The target is Protein C10, from Neoptera.

Target sequence, which may be one domain of the protein: MTGLPIFTPEIAKAVLTDILTALNTPENTQKLTEAKENSGNEMLKMMQFVFPIVVQIEMDVIKNYGFSESREGTVQFVKLLRTLEREDPEVAQLHSQVRSYFLPPVLNSHINCSTEASL

Starting binder sequence: MSEAAYLQLVQNAEDFFDIPVLNKREGRALRRALRKLRRQVRRSGLSGREKRRILRATRRVLRMVDDYLN

Here is the predicted structure of the unmutated complex.
């Protein structure tokens, strides 16, 4: 029998805010900028260089909220977010901001993106 | 690019399919990226054996993505 943590929209927003805070530290910003330069906004390269950095930051944060620090715990966390974002626009907005770190700009279409188009 | 590098890229693609719980639009983008990867492998200077191994691995991930998209 497995128990899932109680995951309210309020908790989801707190977790996502913590993830965004961690992504925006000078150290992580430097890492992510370098990885994005190596990627050239190519999806396969972003999956290779950028995505693992973001996943590790997510794992580091979600462990403090009762999720395992693992691939399985991260999948569980994201599945809960996907459910909540359908019913809570603030969860959706925060989750979109996190996802924009590892998705190519074309997948983040019309969302207030002013970054220079590449390719 | 070496066989090992290609196989790591295929593994990264599988993780990217599973971990962030893609929507259909993102899944289609991944499918396009994997098809591009297969073209790169076919045109590479790798041996036939190396190409077959990489193409088989990408086919497995493409099947997972196609099953999701259908």
């Amino acid at each position: 029998m497995t128990g899932l943590p109680i995951f309210t929209p309020e908790i989801a927003k707190a977790v996502l805010t913590d993830i965004l805070t961690a992504l925006n530290t000078p150290e992580n910003t430097q890492k992510l900028t370098e990885a994005k330069e190596n990627s050239g906004n190519e999806m396969l390269k972003m999956m290779q260089f950028v995505f693992p950095i973001v996943v590790q930051i997510e794992m580091d944060v979600i462990k403090n909220y009762g999720f395992s620090e693992s691939r399985e715990g991260t999948v569980q966390f994201v599945k809960l977010l996907r459910t909540l974002e359908r019913e809570d626009p603030e969860v959706a907005q925060l989750h979109s901001q996190v996802r924009s770190y590892f998705l190519p700009p074309v997948l983040n279409s019309h969302i207030n993106c002013s970054t220079e188009a590449s390719l | 690019m070496s066989e090992a590098a290609y196989l790591q890229l295929v593994q990264n693609a599988e993780d990217f399919f599973d971990i962030p719980v893609l929507n259909k639009r993102e899944g289609r983008a991944l499918r396009r990226a994997l098809r591009k990867l297969r073209r790169q492998v076919r045109r590479s200077g790798l041996s036939g054996r190396e190409k077959r191994r990489i193409l088989r691995a990408t086919r497995r991930v493409l099947r997972m993505v196609d099953d999701y998209l259908n």

All structures and outcomes here were computed, so better and poorer refer to predictions and never to measured affinities.

The first trial made the change D15F in the binder's first helix, and it was predicted to strengthen binding. The aspartate had only grazed the target's F51 and R71. The phenylalanine lay against both and also reached V55, M59 and T74. This patch is largely nonpolar, and even its arginine offers a hydrocarbon stem, so a ring probably covered it better than a short, charged side chain could. Nearby contacts shifted too: the binder's N12 gained a hydrogen bond to the backbone of target M47, while binder A13 and F16 lost touch with that methionine. The D15F design replaced the starting binder as the reference, the best design so far and the basis for the next change.

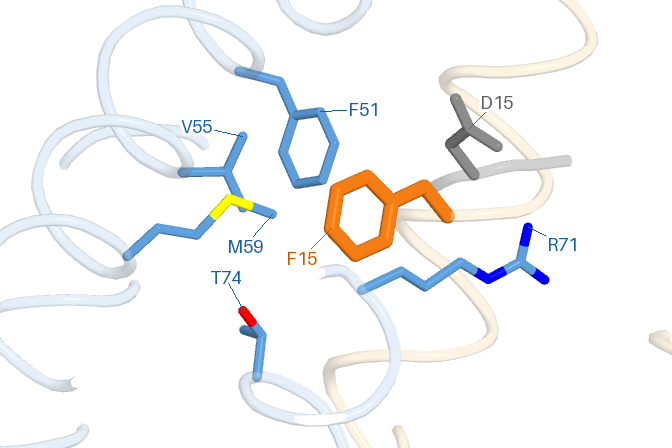
D15F with the target's F51, V55, M59, R71 and T74; in the close-ups the old side chain is gray, the new one orange and target residues blue. The close-ups each come from a single predicted structure, whose polar contacts are dashed; the text counts only contacts that most of the models share.

Trial 2 tested L37W in the second helix and came out far behind in the prediction. Tryptophan met the same target residue as leucine had, L44, so its extra bulk brought no new partner. Meanwhile the binder's neighboring K36 lost its salt bridge to target E42 and its contact with L44, and binder F16 came away from target M43. The large ring may have fitted poorly enough to disturb this end of the interface. L37 was retained.

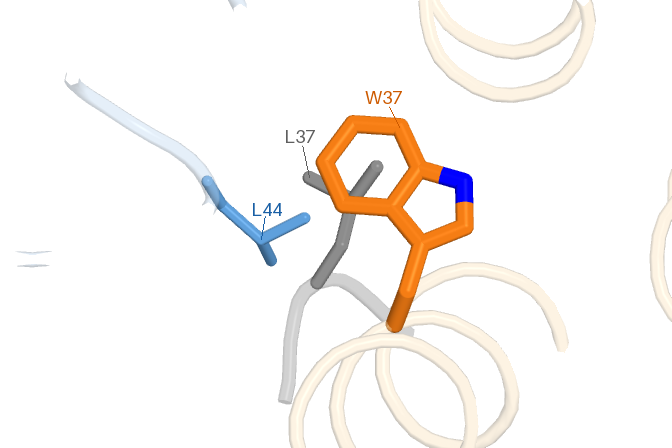
L37W beside the target's L44.

With N23D, in the loop between the two helices, trial 3 left predicted binding about the same. Neither asparagine nor aspartate made a lasting contact with the target, so the added negative charge had no evident partner. The binder's A29 lost contact with target M43 at no apparent cost, and the reference stayed as it was.

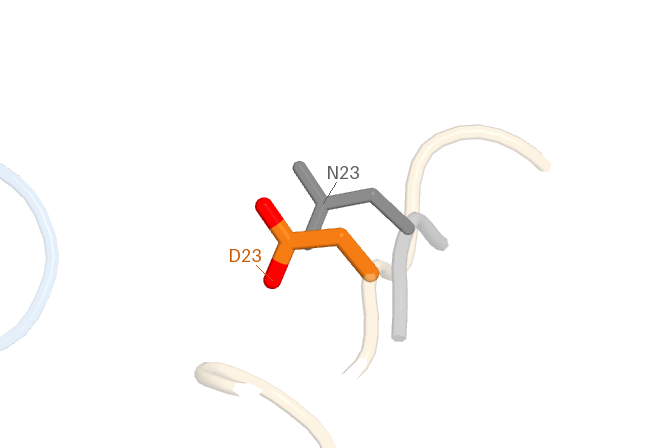
N23D, with no target residue near enough to be drawn.

Trial 4, F15Y, gave a poorer predicted binder. Tyrosine kept the target's V55, R71 and T74 and picked up V75, but it gave up F51 and M59. Elsewhere, binder F16 and L30 both lost target M43, and binder R25 lost target L107. The only chemical addition was a hydroxyl, which is costly to bury without a hydrogen-bonding partner and may have pushed the ring into a less favorable position. Phenylalanine stayed.

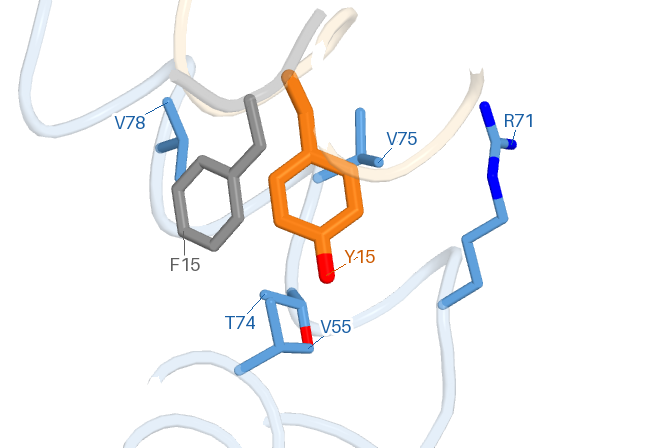
F15Y with the target's V55, R71, T74, V75 and V78, the old binder laid onto the new pose.

In trial 5, R25A in the second helix made little difference to the prediction. The arginine had formed a hydrogen bond to the backbone of target V106 and rested against L107, whereas alanine only brushed L107. These interactions looked useful in the structure but apparently contributed little, perhaps because water can replace a hydrogen bond at the edge of an interface. The change was not carried forward.

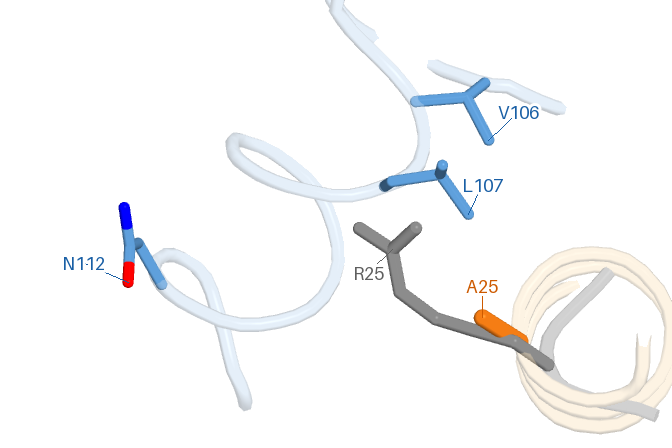
R25A near the target's V106, L107 and N112.

Trial 6 placed N12Y in the first helix and finished roughly level with the reference. Tyrosine gave up the asparagine's hydrogen bond to the backbone of target M47, kept the contact with F51 and added one with P52. The binder's P20 also came against target R82. A polar interaction had been traded for more nonpolar contact, and the two may have been worth about the same. N12 remained.

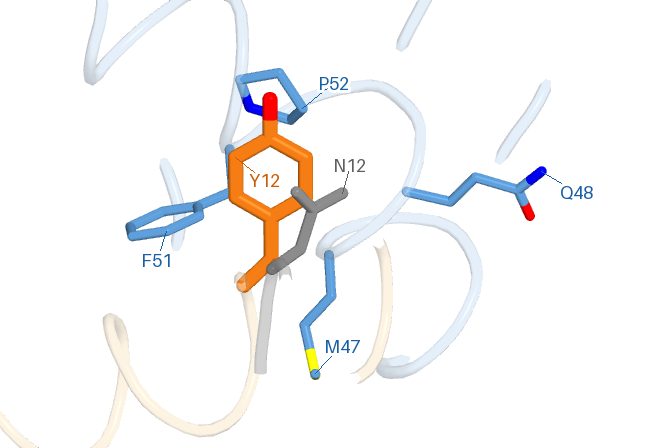
N12Y with the target's M47, Q48, F51 and P52.

F15V, in trial 7, was predicted to weaken binding. Valine still touched the target's F51 and R71 but no longer reached V55, M59 or T74. Being nonpolar was evidently not enough at this position, and the short, branched side chain probably left much of the patch uncovered. The reference kept F15.

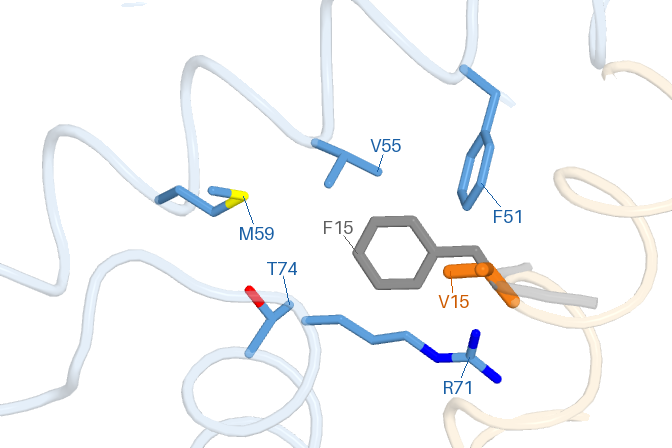
F15V with the target's F51, V55, M59, R71 and T74.

Trial 8 introduced L22G in the loop and came out ahead in the prediction. Leucine and glycine alike made only glancing contact with the target's R82 and R99, and the one gain was elsewhere, between binder I19 and target V75. The contacts therefore explained little of the result. Glycine can adopt backbone angles that are unfavorable for other residues, so it may have let the turn settle more comfortably against the target. This design, carrying D15F and L22G, became the reference.

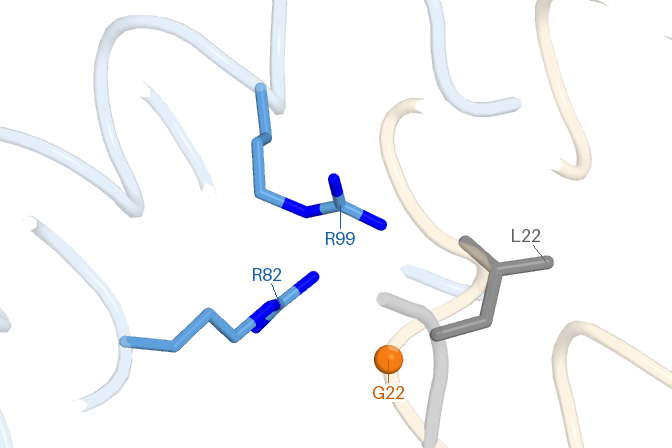
L22G near the target's R82 and R99.

The change in trial 9 was A29M, in the second helix, and it fell behind in the prediction. Alanine had sat against the target's M43, while methionine met P104 and L107 instead. Losing M43 was unlikely to be the whole cause, since that contact had also disappeared in trial 3 without a penalty. The longer side chain may have lacked room where the helix lay close to the target. Alanine was kept.

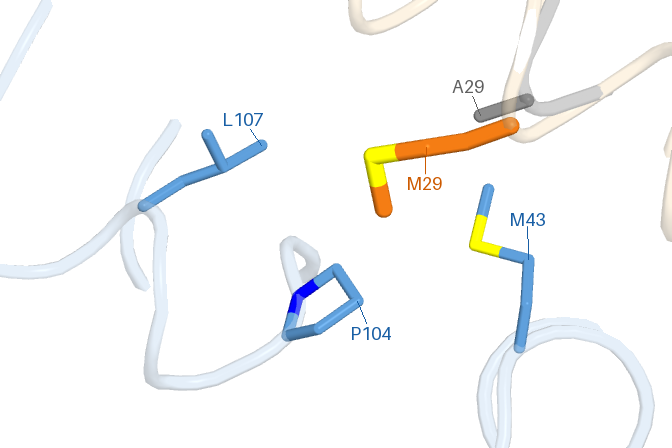
A29M with the target's M43, P104 and L107.

Trial 10 tried F15M and produced a poorer predicted binder. Methionine reached the target's F51, V55 and R71 but missed M59 and T74. The binder's I19 also lost target F51 and V75, although binder V21 gained a backbone hydrogen bond to target R82. Together with the tyrosine and valine results, this suggested that the site suited a broad, flat and wholly nonpolar side chain, which might also help to seat I19 one helical turn away. F15 was retained.

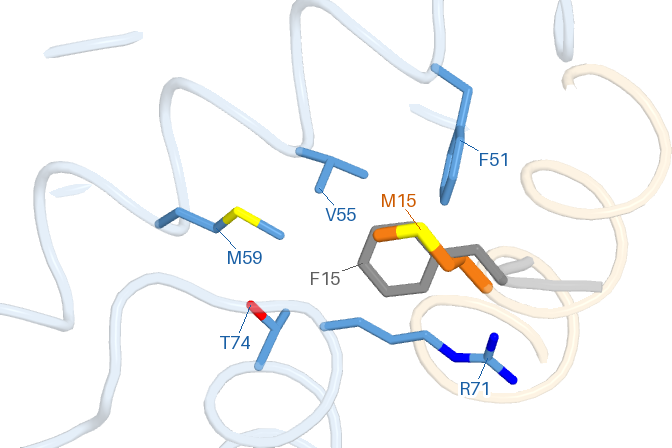
F15M with the target's F51, V55, M59, R71 and T74.

In trial 11, P20V at the end of the first helix was predicted to strengthen binding by a large margin. In the reference, the proline's only steady interaction had been a backbone hydrogen bond to target R82. Valine made its backbone hydrogen bond to R99 instead and nestled against the target's F102 and L103. Binder A13 and F16 regained target M47, and binder D18 came against target V75. Some contacts were lost, including those of binder F15 with target M59 and binder F16 with target L103, so neither appeared essential. Valine probably fitted the nonpolar surface well, and removing proline's ring constraint may also have let the helix end sit better. The trial could not separate these effects. P20V joined D15F and L22G in the new reference.

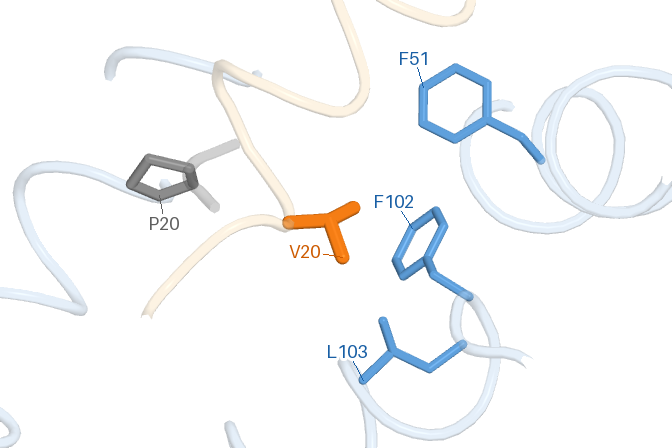
P20V with the target's F51, F102 and L103, the old binder laid onto the new pose.

Trial 12, F17L in the first helix, left predicted binding essentially unchanged. Both side chains only skimmed the target's R82. Position 17 took little part in the interface, which probably explained why a smaller nonpolar residue served about as well. The reference was unchanged.

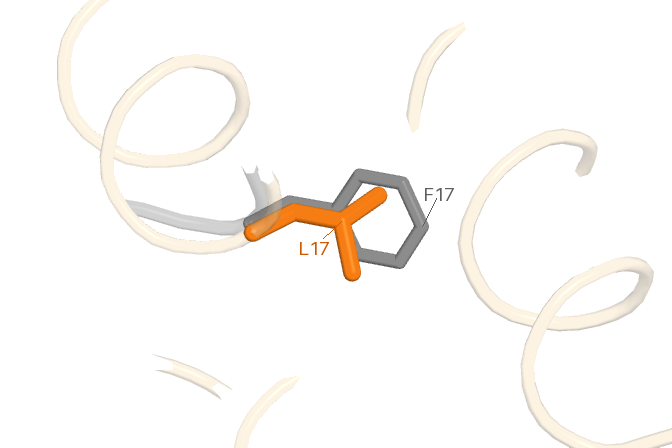
F17L, with no target residue close enough to be drawn.

V20W made the design of trial 13 a far poorer predicted binder. Tryptophan preserved the backbone hydrogen bond to target R99 and the contacts with F102 and L103, and it also pressed against R99 itself. Binder I19 gained contacts with target R82 and F102. However, binder A13 and F16 lost target M47, and binder D18 lost its backbone hydrogen bond to target R82. The site seemed to suit a compact side chain, with the bulky ring possibly levering the first helix out of its preferred position. Valine stayed.

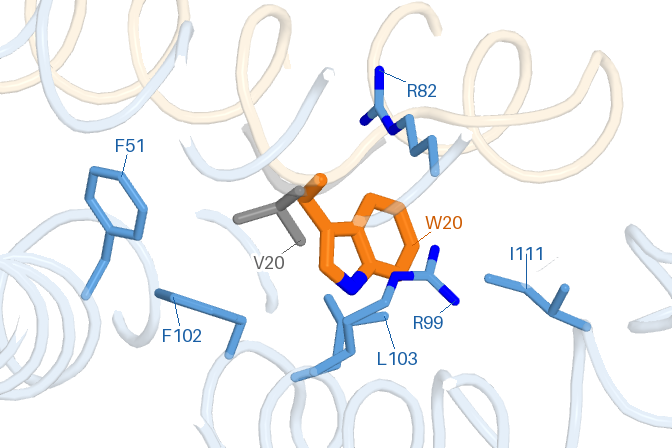
V20W with the target's F51, R82, R99, F102, L103 and I111.

Trial 14 made the change L37K, which was predicted to weaken binding greatly. Lysine still touched the target's L44, but it brought a charge to a nonpolar contact and placed it next to the binder's own K36. As with tryptophan at this position, the salt bridge between K36 and target E42 disappeared. New contacts of binder F15 with target M59 and binder I19 with target F102 did not make up the difference. The two substitutions suggested that leucine had both the size and the nonpolar character to fit here and to keep K36 in place, and it was retained.

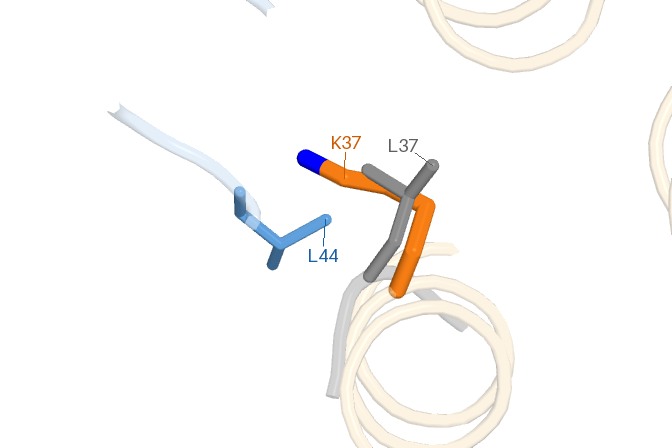
L37K beside the target's L44.

For R25W, in trial 15, the prediction was about even with the reference. Tryptophan lost the arginine's hydrogen bond to the backbone of target V106 and made only light contact with L107, H110 and E116. With both a very small and a very large replacement tolerated, position 25 appeared to be peripheral. The change was not adopted.

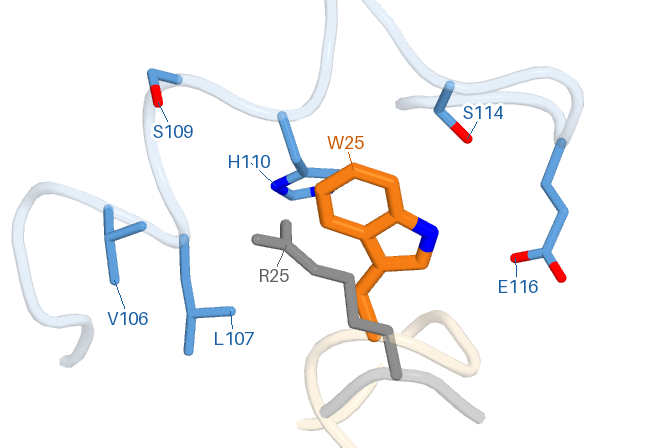
R25W near the target's V106, L107, S109, H110, S114 and E116.

Trial 16 tested A29S, and the result was neither a better nor a poorer predicted binder. In the current reference the alanine rested against target L107, and serine did the same. Set beside the methionine result, this suggested that small size mattered more than polarity at position 29. The reference kept alanine.

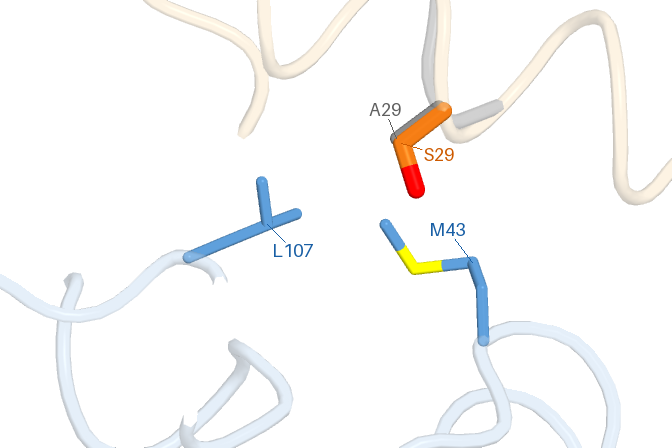
A29S with the target's M43 and L107.

In trial 17, D18E in the first helix had no appreciable effect on predicted binding. Glutamate reproduced the aspartate's salt bridge to target R71, its contact with V75 and its backbone hydrogen bond to R82, while binder F15 regained target M59. The long, flexible arginine could probably accommodate an acid of either length. D18 was left in place.

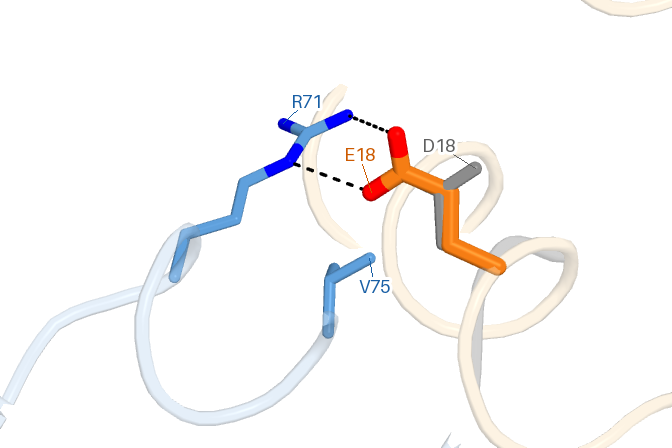
D18E with the target's R71 and V75.

The best design overall was the one from trial 11, carrying D15F, P20V and L22G. It was a far better predicted binder than the starting design, and its interface was modelled with confidence.

Final binder sequence: MSEAAYLQLVQNAEFFFDIVVGNKREGRALRRALRKLRRQVRRSGLSGREKRRILRATRRVLRMVDDYLN

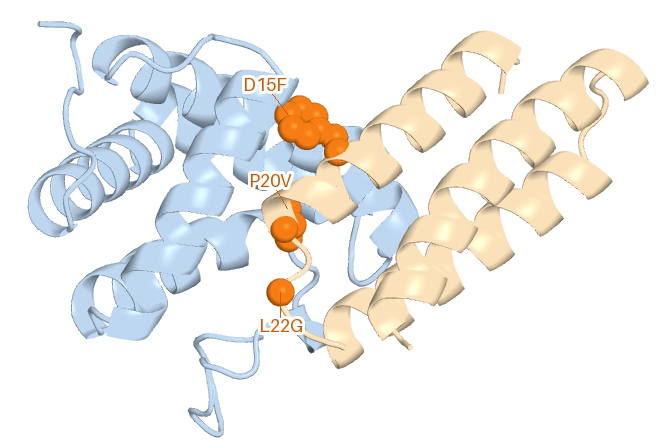
The whole final complex, with the target in pale blue, the binder in pale orange and the side chains that differ from the start as orange spheres.

Against this target, the predictions favored closely fitted nonpolar side chains at three binder positions. Position 15 did best with phenylalanine, lying across the target's F51, V55, R71 and T74. Position 20 did best with a compact valine against target F102 and L103, and position 37 with leucine against target L44. Binder F16 and I19 filled out the nonpolar core around target F51, while L9, A13, L30 and A33 covered the target's M43, L44, M47 and Q48, though none of these binder residues was varied. The predictions also favored glycine at loop position 22 and a small residue, alanine or serine, at position 29.

Around that core, the final model paired the binder's E14 and D18 with target R71, E26 with target R99, and K36 with target E42. The worth of these salt bridges was not isolated, although either acid served at position 18. Binder positions 12, 17, 23 and 25 tolerated the substitutions tried but gained nothing from them. The predictions argued against aspartate, tyrosine, valine or methionine at 15, proline at 20 and a long side chain at 29, and they argued strongly against tryptophan at 20 or 37 and lysine at 37.